Side-chain swaps in a nanobody against a bacterial ester cyclase

The chosen site on this bacterial ester cyclase posed a problem of covering greasy surface while satisfying the polar groups scattered through it. Leucine, methionine and aromatic side chains sat among a serine, a glutamine and glycine-containing loops, and burying a polar group without a partner generally costs energy.

Target sequence: MNAKDLVATYIEEVWNCGNLAALSDLTAPGFTYHLGGQPPRDLAGMEQFLAGTREAFPDWRVTVESIVGNESLVAVRWSGEVTHLGLFHGAPATGKKVSVSGINLYRIEGGKVAQEWEQMDSLGMLGQLGILPT

Starting nanobody: EVQLQASGGGFVQPGGSLRLSCAASGSTVSDYNIGWFRQAPGKEREFVSAIFNFFGEFSYYADSVKGRFTISRDNSKNTVYLQMNSLRAEDTATYYCAPLYLGKDGVKVDYWGQGTQVTVSS

The two are predicted to dock like this:
Amino acid sequence: MNAKDLVATYIEEVWNCGNLAALSDLTAPGFTYHLGGQPPRDLAGMEQFLAGTREAFPDWRVTVESIVGNESLVAVRWSGEVTHLGLFHGAPATGKKVSVSGINLYRIEGGKVAQEWEQMDSLGMLGQLGILPT
Amino acid sequence: EVQLQASGGGFVQPGGSLRLSCAASGSTVSDYNIGWFRQAPGKEREFVSAIFNFFGEFSYYADSVKGRFTISRDNSKNTVYLQMNSLRAEDTATYYCAPLYLGKDGVKVDYWGQGTQVTVSS
């Protein structure tokens, strides 16, 4: 499986399906997940983050819009529409559909995802949820 | 429960700068979304700036201060700062910092602490 196919599979199984066995199988030892300026998460922290995300947005699903890279480094532009149906950082479910988008970078090592960096439009998401101050 | 104390206000001429501090005690400041608000005499309290931590950390500003004010967090000092540059007479107000909680219809503040006075005058 080439690096782009590995990353596409990772996004589908881990992010879109919430498949924790796939998360373990597709990641390298010492895997780290990096979201914006937050401290990096190890594998256990990533599992927690995925669970929280799927609690807030049970229909979480993203489309790979662009994928570029080589055998060691892959970049993905993604987008999706999700529904706020659970607790999200203290906010009760609003029932609102929101458009989400971002770019992730993946470092590949030994046919596994070694690191994942994510930047997403958090301001746009919170604006659509109606929870930004006006 | 976090306790926040705003400080660093003062008297400054137009075009000048001040840095406000929002020092946290009782809890770690990085566990909270923190906002700055201000209230001029006879006016409603208004939003100034916030530092949020949702799918990454980001800063958010009211249009009236964007480009002039910068919010930041220093976890080693358990403090959030508001750097105010290019100050104008209209920035004269009592400034408050508060933890922001998310509600169904937006952010909410459960209670207000003491503020710090900023006066911009010739």
């Amino acid at each position: 499986m080439n690096a782009k196919d590995l990353v596409a599979t990772y996004i589908e199984e881990v992010w879109n399906c919430g498949n924790l066995a796939a998360l373990s199988d597709l990641t390298a030892p010492g895997f780290t997940y990096h979201l914006g300026g937050q401290p990096p998460r190890d594998l256990a922290g990533m599992e927690q983050f995925l669970a929280g995300t799927r609690e807030a947005f049970p229909d979480w699903r993203v489309t790979v819009e662009s994928i570029v890279g080589n055998e060691s480094l892959v970049a993905v532009r993604w987008s999706g529409e999700v529904t706020h149906l659970g607790l999200f950082h203290g906010a009760p479910a609003t029932g609102k559909k929101v458009s989400v988008s971002g770019i992730n970078l993946y470092r590949i090592e030994g046919g596994k995802v070694a690191q994942e960096w994510e930047q997403m439009d958090s301001l746009g998401m919170l604006g659509q949820l109606g929870i930004l101050p006006t | 429960e976090v306790q926040l104390q705003a400080s660093g206000g003062g008297f400054v001429q137009p075009g000048g700068s001040l840095r406000l501090s929002c020092a946290a005690s009782g809890s770690t400041v990085s566990d909270y979304n923190i906002g700055w608000f201000r209230q001029a005499p006879g006016k409603e309290r208004e939003f100034v700036s916030a530092i949020f931590n949702f799918f990454g950390e980001f800063s958010y500003y009211a249009d009236s201060v964007k480009g002039r004010f910068t919010i930041s967090r220093d976890n080693s000092k358990n403090t959030v700062y508001l750097q105010m540059n290019s100050l104008r007479a209209e920035d004269t107000a009592t400034y408050y910092c508060a933890p922001l909680y998310l509600g169904k219809d937006g952010v909410k503040v459960d209670y207000w602490g003491q503020g710090t006075q900023v006066t911009v005058s010739s």

Every structure and binding outcome here came from computation, and none was measured. Residues are numbered sequentially along each chain, without an antibody numbering scheme.

The starting binder met the target through CDR2 residues Phe52, Asn53, Phe54, Phe55 and Phe58, CDR3 residues Leu102 and Val107, and framework residues Phe47 and Tyr60. Each trial was built on the best design so far, called the baseline, and compared with it.

Trial 1. The binder with p.Phe58Tyr in CDR2 was predicted to bind far less avidly than the baseline. Phe58 had rested against the target's helical Ser122, Leu123 and Leu126 and its loop residue Leu132. With tyrosine, the binder could not be placed reliably. The added hydroxyl may have lacked room or a partner on this mostly nonpolar patch, and the swap was dropped.

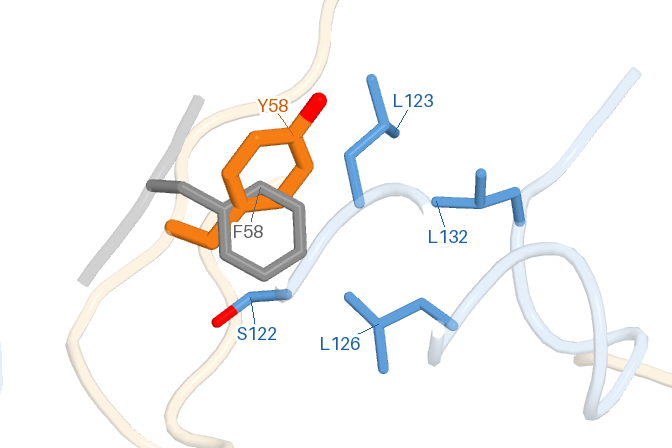
Binder swap p.Phe58Tyr beside target Ser122, Leu123, Leu126 and Leu132, with the old side chain gray, the new one orange and target residues blue. Here and below, any dashes link polar atoms that lie close in one sampled model; the description keeps to bonds found in a majority of the models.

Trial 2. The CDR2 swap p.Phe54Trp was expected to weaken the complex. Phe54 had lain against target His89 and Leu126, with its backbone hydrogen-bonded to target Ser122. The variant's position was uncertain, so it was only an inference that the larger indole outgrew the space. Phenylalanine stayed.

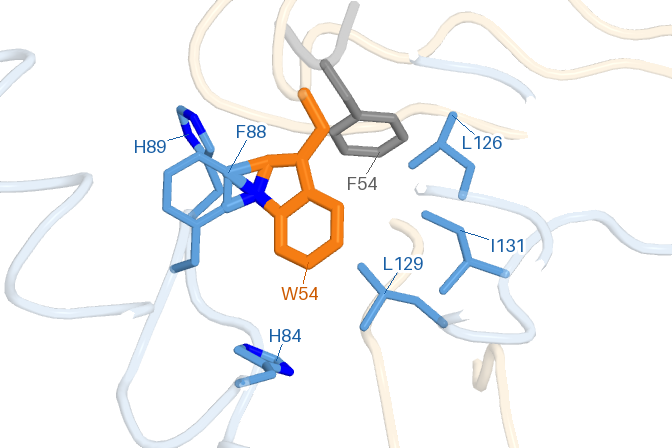
Binder swap p.Phe54Trp with target Phe88, His89, Leu126 and Leu129.

Trial 3. Together, p.Gly56Asn and p.Phe58His in CDR2 and p.Gly106Pro in CDR3 shifted predicted binding sharply for the worse. Gly56 had grazed target Leu35, Gly36, Gln38 and Ser122, while Gly106 had skimmed target Gly130 and Ile131. No dependable complex emerged. Losing two flexible glycines or putting a polar ring beside the target's leucines could each have hurt, and none of the swaps was kept.

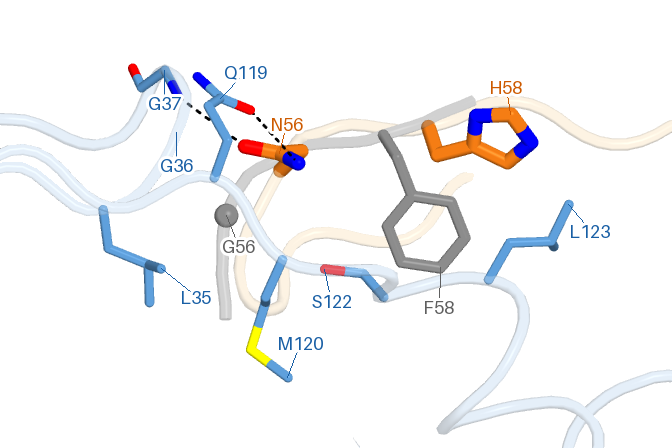
Binder swaps p.Gly56Asn and p.Phe58His near target Leu35, Gly36, Ser122 and Leu123.

Trial 4. Under the CDR2 combination p.Phe55Arg, p.Gly56Phe and p.Phe58Lys, the modelled interaction was strongly disfavored. Phe55 had nestled among target Leu35, Phe49, Phe57, Phe88, Met120 and Met125. The variant, which had no trustworthy placement, brought charges to two greasy sites and a ring where there had been no side chain. The blame could not be divided, and the baseline stood.

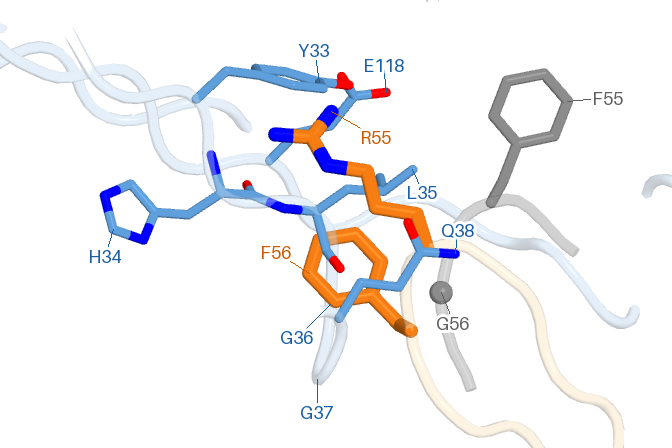
Binder swaps p.Phe55Arg and p.Gly56Phe, laid onto the earlier design's pose, near target Leu35, Gly36, Gly37 and Gln38.

Trial 5. In the prediction, p.Phe58Ile in CDR2 appeared favorable to binding. Isoleucine held on to target Ser122, Leu123 and Leu126 but gave up Leu132. Meanwhile binder Phe54 reached target Met125 and Leu129, and binder Glu57 formed a backbone-to-backbone hydrogen bond with target Gly36. A smaller, still nonpolar side chain probably let the loop settle more closely. This design became the baseline.

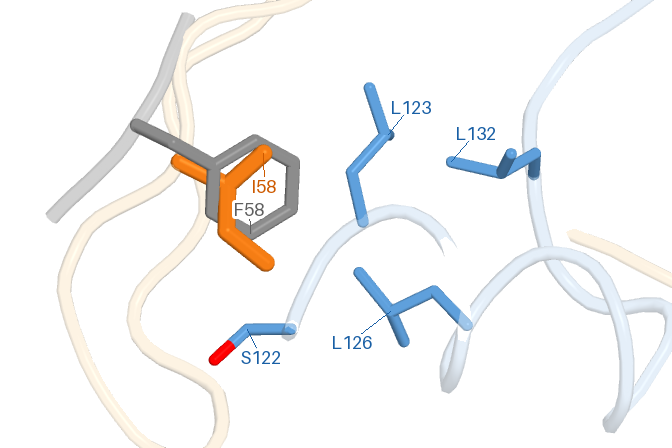
Binder swap p.Phe58Ile with target Ser122, Leu123, Leu126 and Leu132.

Trial 6. Following p.Gly103Arg and p.Asp105Gly in CDR3, the complex showed essentially unchanged predicted binding. Arg103 brushed target Pro92 and Ile131 as glycine had, and Gly105 stayed at the edge of target Gly130 while also grazing Ile131. Binder Leu102 lost its contact with target Ile131. The swapped positions seemed too peripheral for this pair to matter much, and neither change was retained.

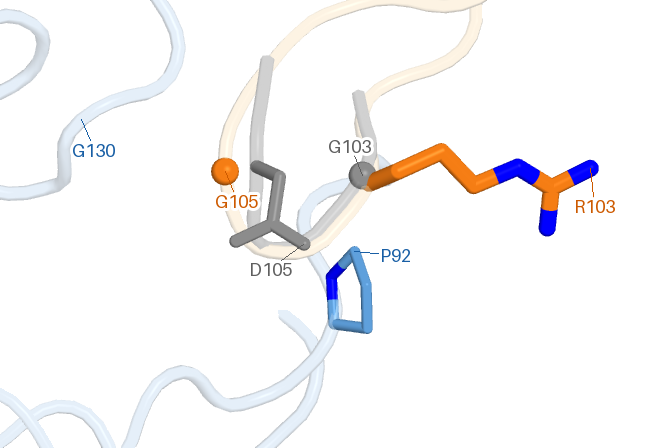
Binder swaps p.Gly103Arg and p.Asp105Gly near target Pro92 and Gly130.

Trial 7. The binder with p.Gly56Ile in CDR2 was predicted to bind much less avidly than the baseline. Glycine had made only glancing contact with target Leu35, Gly36, Gln38 and Ser122, yet with isoleucine the binder found no well-defined position. The loop may have needed glycine's small size or its backbone freedom, which would also fit the earlier combinations carrying asparagine or phenylalanine here. Glycine stayed.

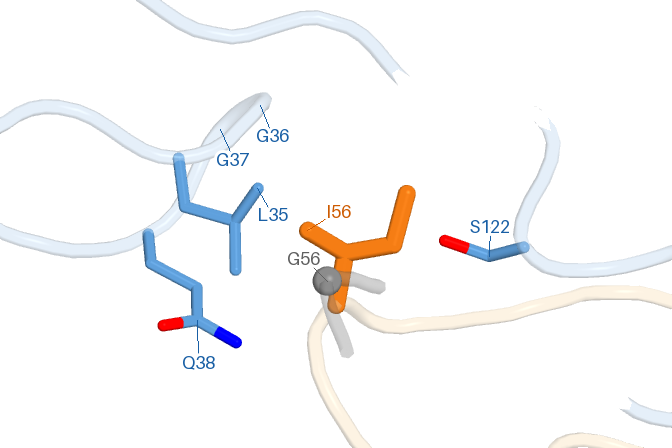
Binder swap p.Gly56Ile beside target Leu35, Gly36, Gly37, Gln38 and Ser122.

Trial 8. The CDR2 swap p.Phe54His was expected to weaken the complex greatly. In this baseline, Phe54 sat among target Phe88, Ala91, Met125, Leu126 and Leu129, a thoroughly nonpolar setting. The histidine variant could not be docked with any certainty. Taken with the tryptophan result, this suggested a site suited to a medium-sized ring without polar atoms, and phenylalanine was retained.

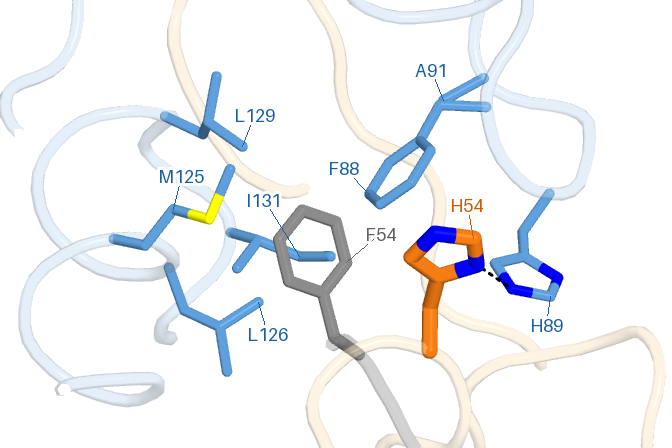
Binder swap p.Phe54His among target Phe88, Ala91, Met125, Leu126 and Leu129.

Trial 9. Placed in the baseline's CDR2, p.Ile58Glu shifted computed binding unfavorably. Glutamate hydrogen-bonded to target Ser122 and still met Leu123, but left Leu126. Binder Phe54 lost target Met125 and Leu129, binder Phe55 traded target Trp60 for Ser122, and binder Val107 picked up target Ile131. The new hydrogen bond apparently did not repay the lost nonpolar contact, so isoleucine remained.

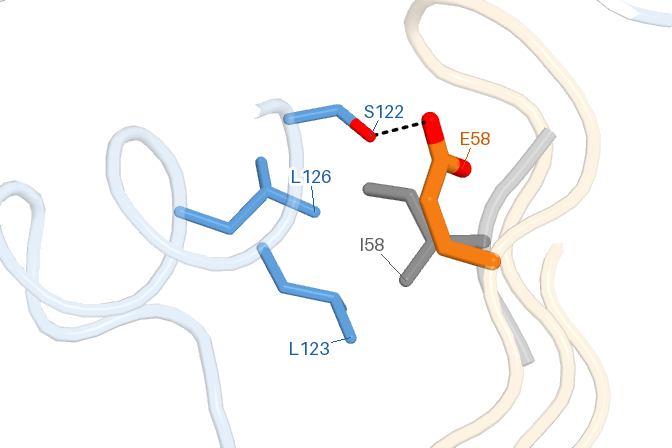
Binder swap p.Ile58Glu with target Ser122, Leu123 and Leu126.

Trial 10. Under p.Leu102Phe in CDR3, the predicted interaction was favored. Leucine had touched target Ala91 and Ile131; phenylalanine kept both and added Gly90 and Leu126. The broader ring seemed to bridge the target's loops and the helix already held by CDR2. The swap was carried into the baseline.

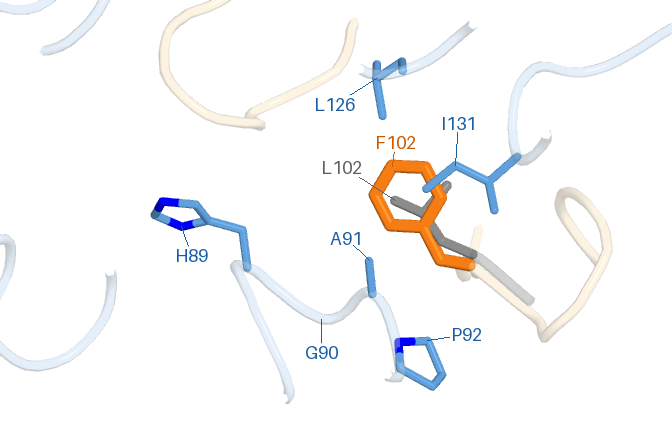
Binder swap p.Leu102Phe with target Gly90, Ala91, Leu126 and Ile131.

Trial 11. The CDR3 swap p.Lys104Ser appeared inconsequential for predicted binding. Lysine had only grazed target Ile131, and serine made no lasting contact with the target. There was apparently little to lose at this rim position, and the baseline kept its lysine.

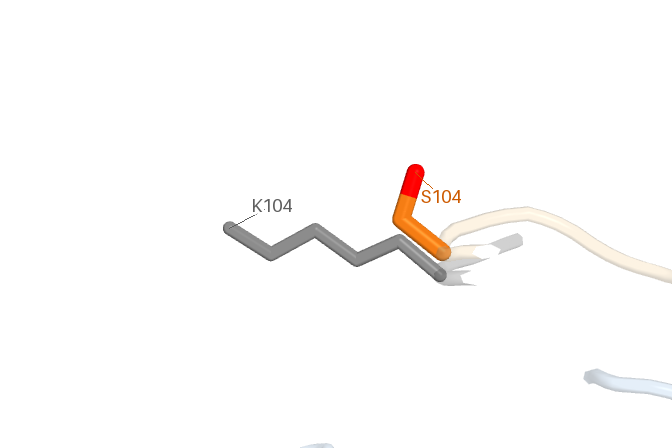
Binder swap p.Lys104Ser, with no target residue close enough to be drawn.

Trial 12. Following p.Gly103Glu and p.Lys108Arg in CDR3, the complex showed improved predicted binding. Glu103 skimmed target Pro92 and Ile131 just as glycine had, and position 108 made no persistent target contact before or after. The contacts did not explain the gain, and neither swap could be credited alone. Both entered the baseline.

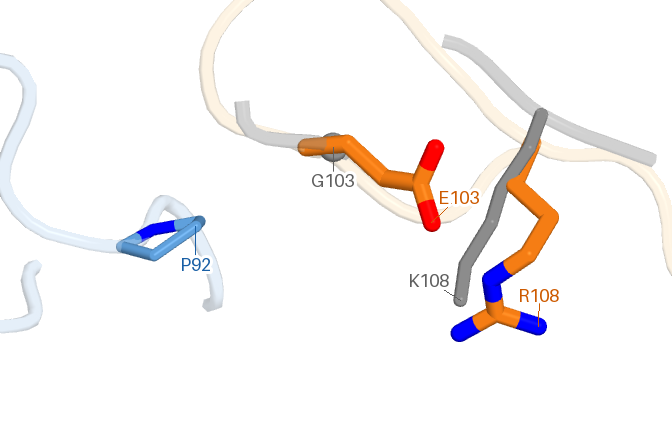
Binder swaps p.Gly103Glu and p.Lys108Arg, with target Pro92 drawn.

Trial 13. The binder with p.Phe52Leu and p.Asn53Leu in CDR2 and p.Lys104Ser in CDR3 was predicted to bind more avidly than the baseline. Leu52 kept target Leu126 and Pro133 but released Leu132. Leu53 still brushed target His89, though no longer Gln38, and Ser104 stayed loosely beside the target's Pro92 to Thr94 stretch. Binder Phe47 gained target Thr134, while binder Phe102 lost target Gly90. The serine's earlier neutrality pointed tentatively toward the leucines, but neither was tested alone. All three swaps were carried forward.

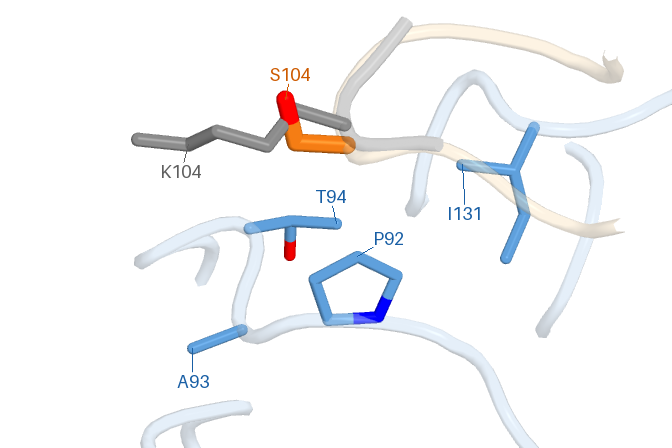
Binder swap p.Lys104Ser near target Pro92, Ala93, Thr94 and Ile131.

Trial 14. The combination of p.Phe55Pro in CDR2 with p.Phe102Leu and p.Asp105Asn in CDR3 was expected to weaken the complex severely. Phe55 had by now filled a pocket of target Phe49, Thr53, Phe57, Trp60, Phe88, Met120 and Met125, with its backbone hydrogen-bonded to target Ser122. The variant gave no credible arrangement. Proline could neither fill such a pocket nor donate a backbone hydrogen bond, but the return to Leu102 also undid an earlier gain, and the change at the peripheral Asp105 was not isolated. The set was discarded.

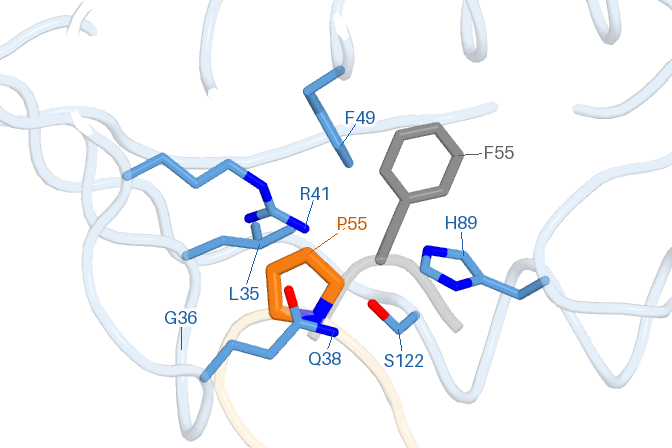
Binder swap p.Phe55Pro, laid onto the earlier design's pose, near target Leu35, Phe49, His89 and Ser122.

Trial 15. Placed together in CDR3, p.Phe102Met, p.Asp105Ser and p.Gly106Phe shifted modelled binding very unfavorably. Methionine matched the ring's contacts with target Ala91, Leu126 and Ile131, and Ser105 grazed target Gly130 and Ile131 as aspartate had. Phe106 lost glycine's light touch on that same pair. Such small differences did not account for so large a drop, though a floppier side chain at 102 or an altered loop shape might have contributed. The baseline stood.

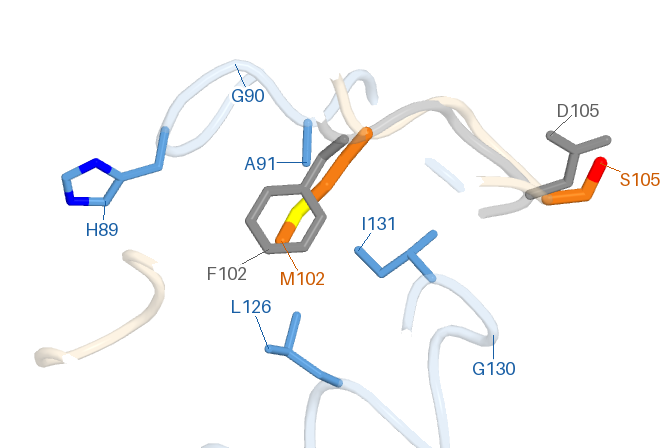
Binder swaps p.Phe102Met and p.Asp105Ser near target Ala91, Leu126, Gly130 and Ile131.

Trial 16. Under p.Phe102Ile in CDR3, the computed interaction was heavily disfavored. Isoleucine retained target Ala91 and Ile131 but, like leucine before it, fell short of Leu126. Binder Phe55 also shifted, losing target Thr53 and Phe57 and gaining Leu35, while the backbone of binder Gly56 hydrogen-bonded to target Gln38. The ring at 102 may therefore have helped keep CDR2 seated, and it was retained.

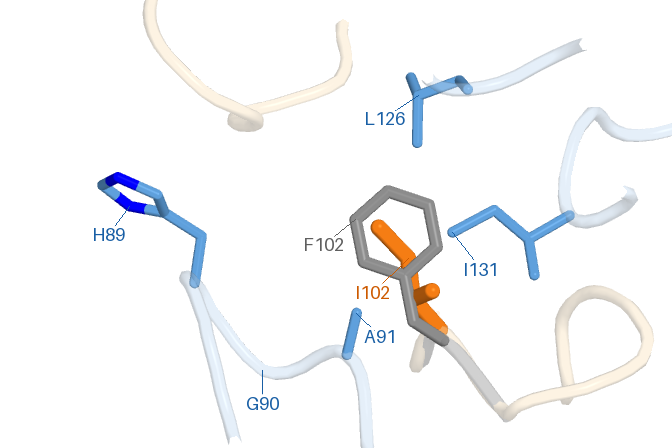
Binder swap p.Phe102Ile with target Gly90, Ala91, Leu126 and Ile131.

Trial 17. Pairing p.Phe55Leu in CDR2 with p.Phe102Ile in CDR3 appeared highly unfavorable to predicted binding. Leu55 kept target Phe49, Phe88 and Met120 but lost Thr53, Phe57, Trp60 and Met125. It lay instead against target Leu35, His89 and Ser122, and its backbone hydrogen bond moved from Ser122 to Gln38. Ile102 again missed target Leu126. Binder Phe54 gained target His89 but lost its bond to Ser122, while binder Leu52 left target Leu126 and binder Glu57 lost its bond to target Gly36. CDR2 seemed to have slipped, but Ile102 alone had already been very costly, so leucine's share was unknown. Neither swap was kept.

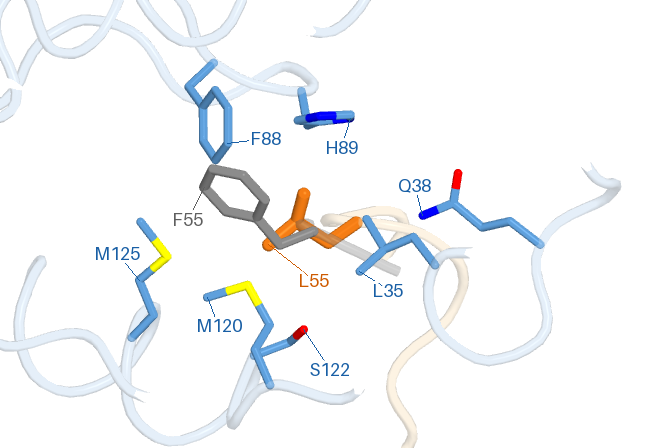
Binder swap p.Phe55Leu with target Leu35, Gln38, Phe88, His89, Met120 and Ser122.

The best design overall came from trial 13. It carried p.Phe52Leu, p.Asn53Leu, p.Phe58Ile, p.Leu102Phe, p.Gly103Glu, p.Lys104Ser and p.Lys108Arg, had a confidently modelled interface, and was predicted to bind far better than the starting nanobody.

Final nanobody: EVQLQASGGGFVQPGGSLRLSCAASGSTVSDYNIGWFRQAPGKEREFVSAILLFFGEISYYADSVKGRFTISRDNSKNTVYLQMNSLRAEDTATYYCAPLYFESDGVRVDYWGQGTQVTVSS

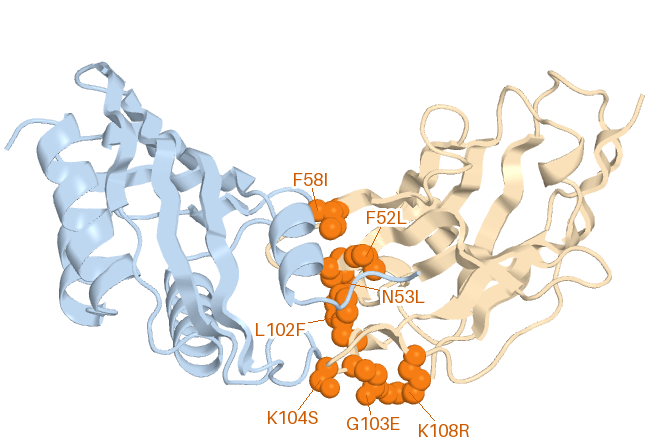
The whole final complex, with the target pale blue, the binder pale orange and side chains that differ from the start as orange spheres.

The predictions favored a nonpolar interface centered on CDR2 and supported by one CDR3 ring. Binder Phe55 filled the target's aromatic and methionine-lined pocket, although it was only ever replaced alongside other residues. Binder position 54 preferred phenylalanine, position 58 a compact aliphatic side chain such as isoleucine, and position 102 phenylalanine over leucine or isoleucine. These last three positions and binder Leu52 converged on target Leu126. Glycine was favored at binder position 56, in a loop whose backbone hydrogen-bonded to target Ser122 and Gly36. Binder Phe47, Tyr60, Leu100 and Val107 covered target Pro133 but were never varied.

The predictions argued against tyrosine or glutamate at binder position 58, tryptophan or histidine at 54, bulk at 56, and trading nonpolar contact for a single new hydrogen bond. Both combinations that replaced binder Gly106 also fared poorly, though its role was not isolated. The most room for polar or charged side chains appeared to lie along the binder's CDR3 rim, at positions 103 to 105 and 108.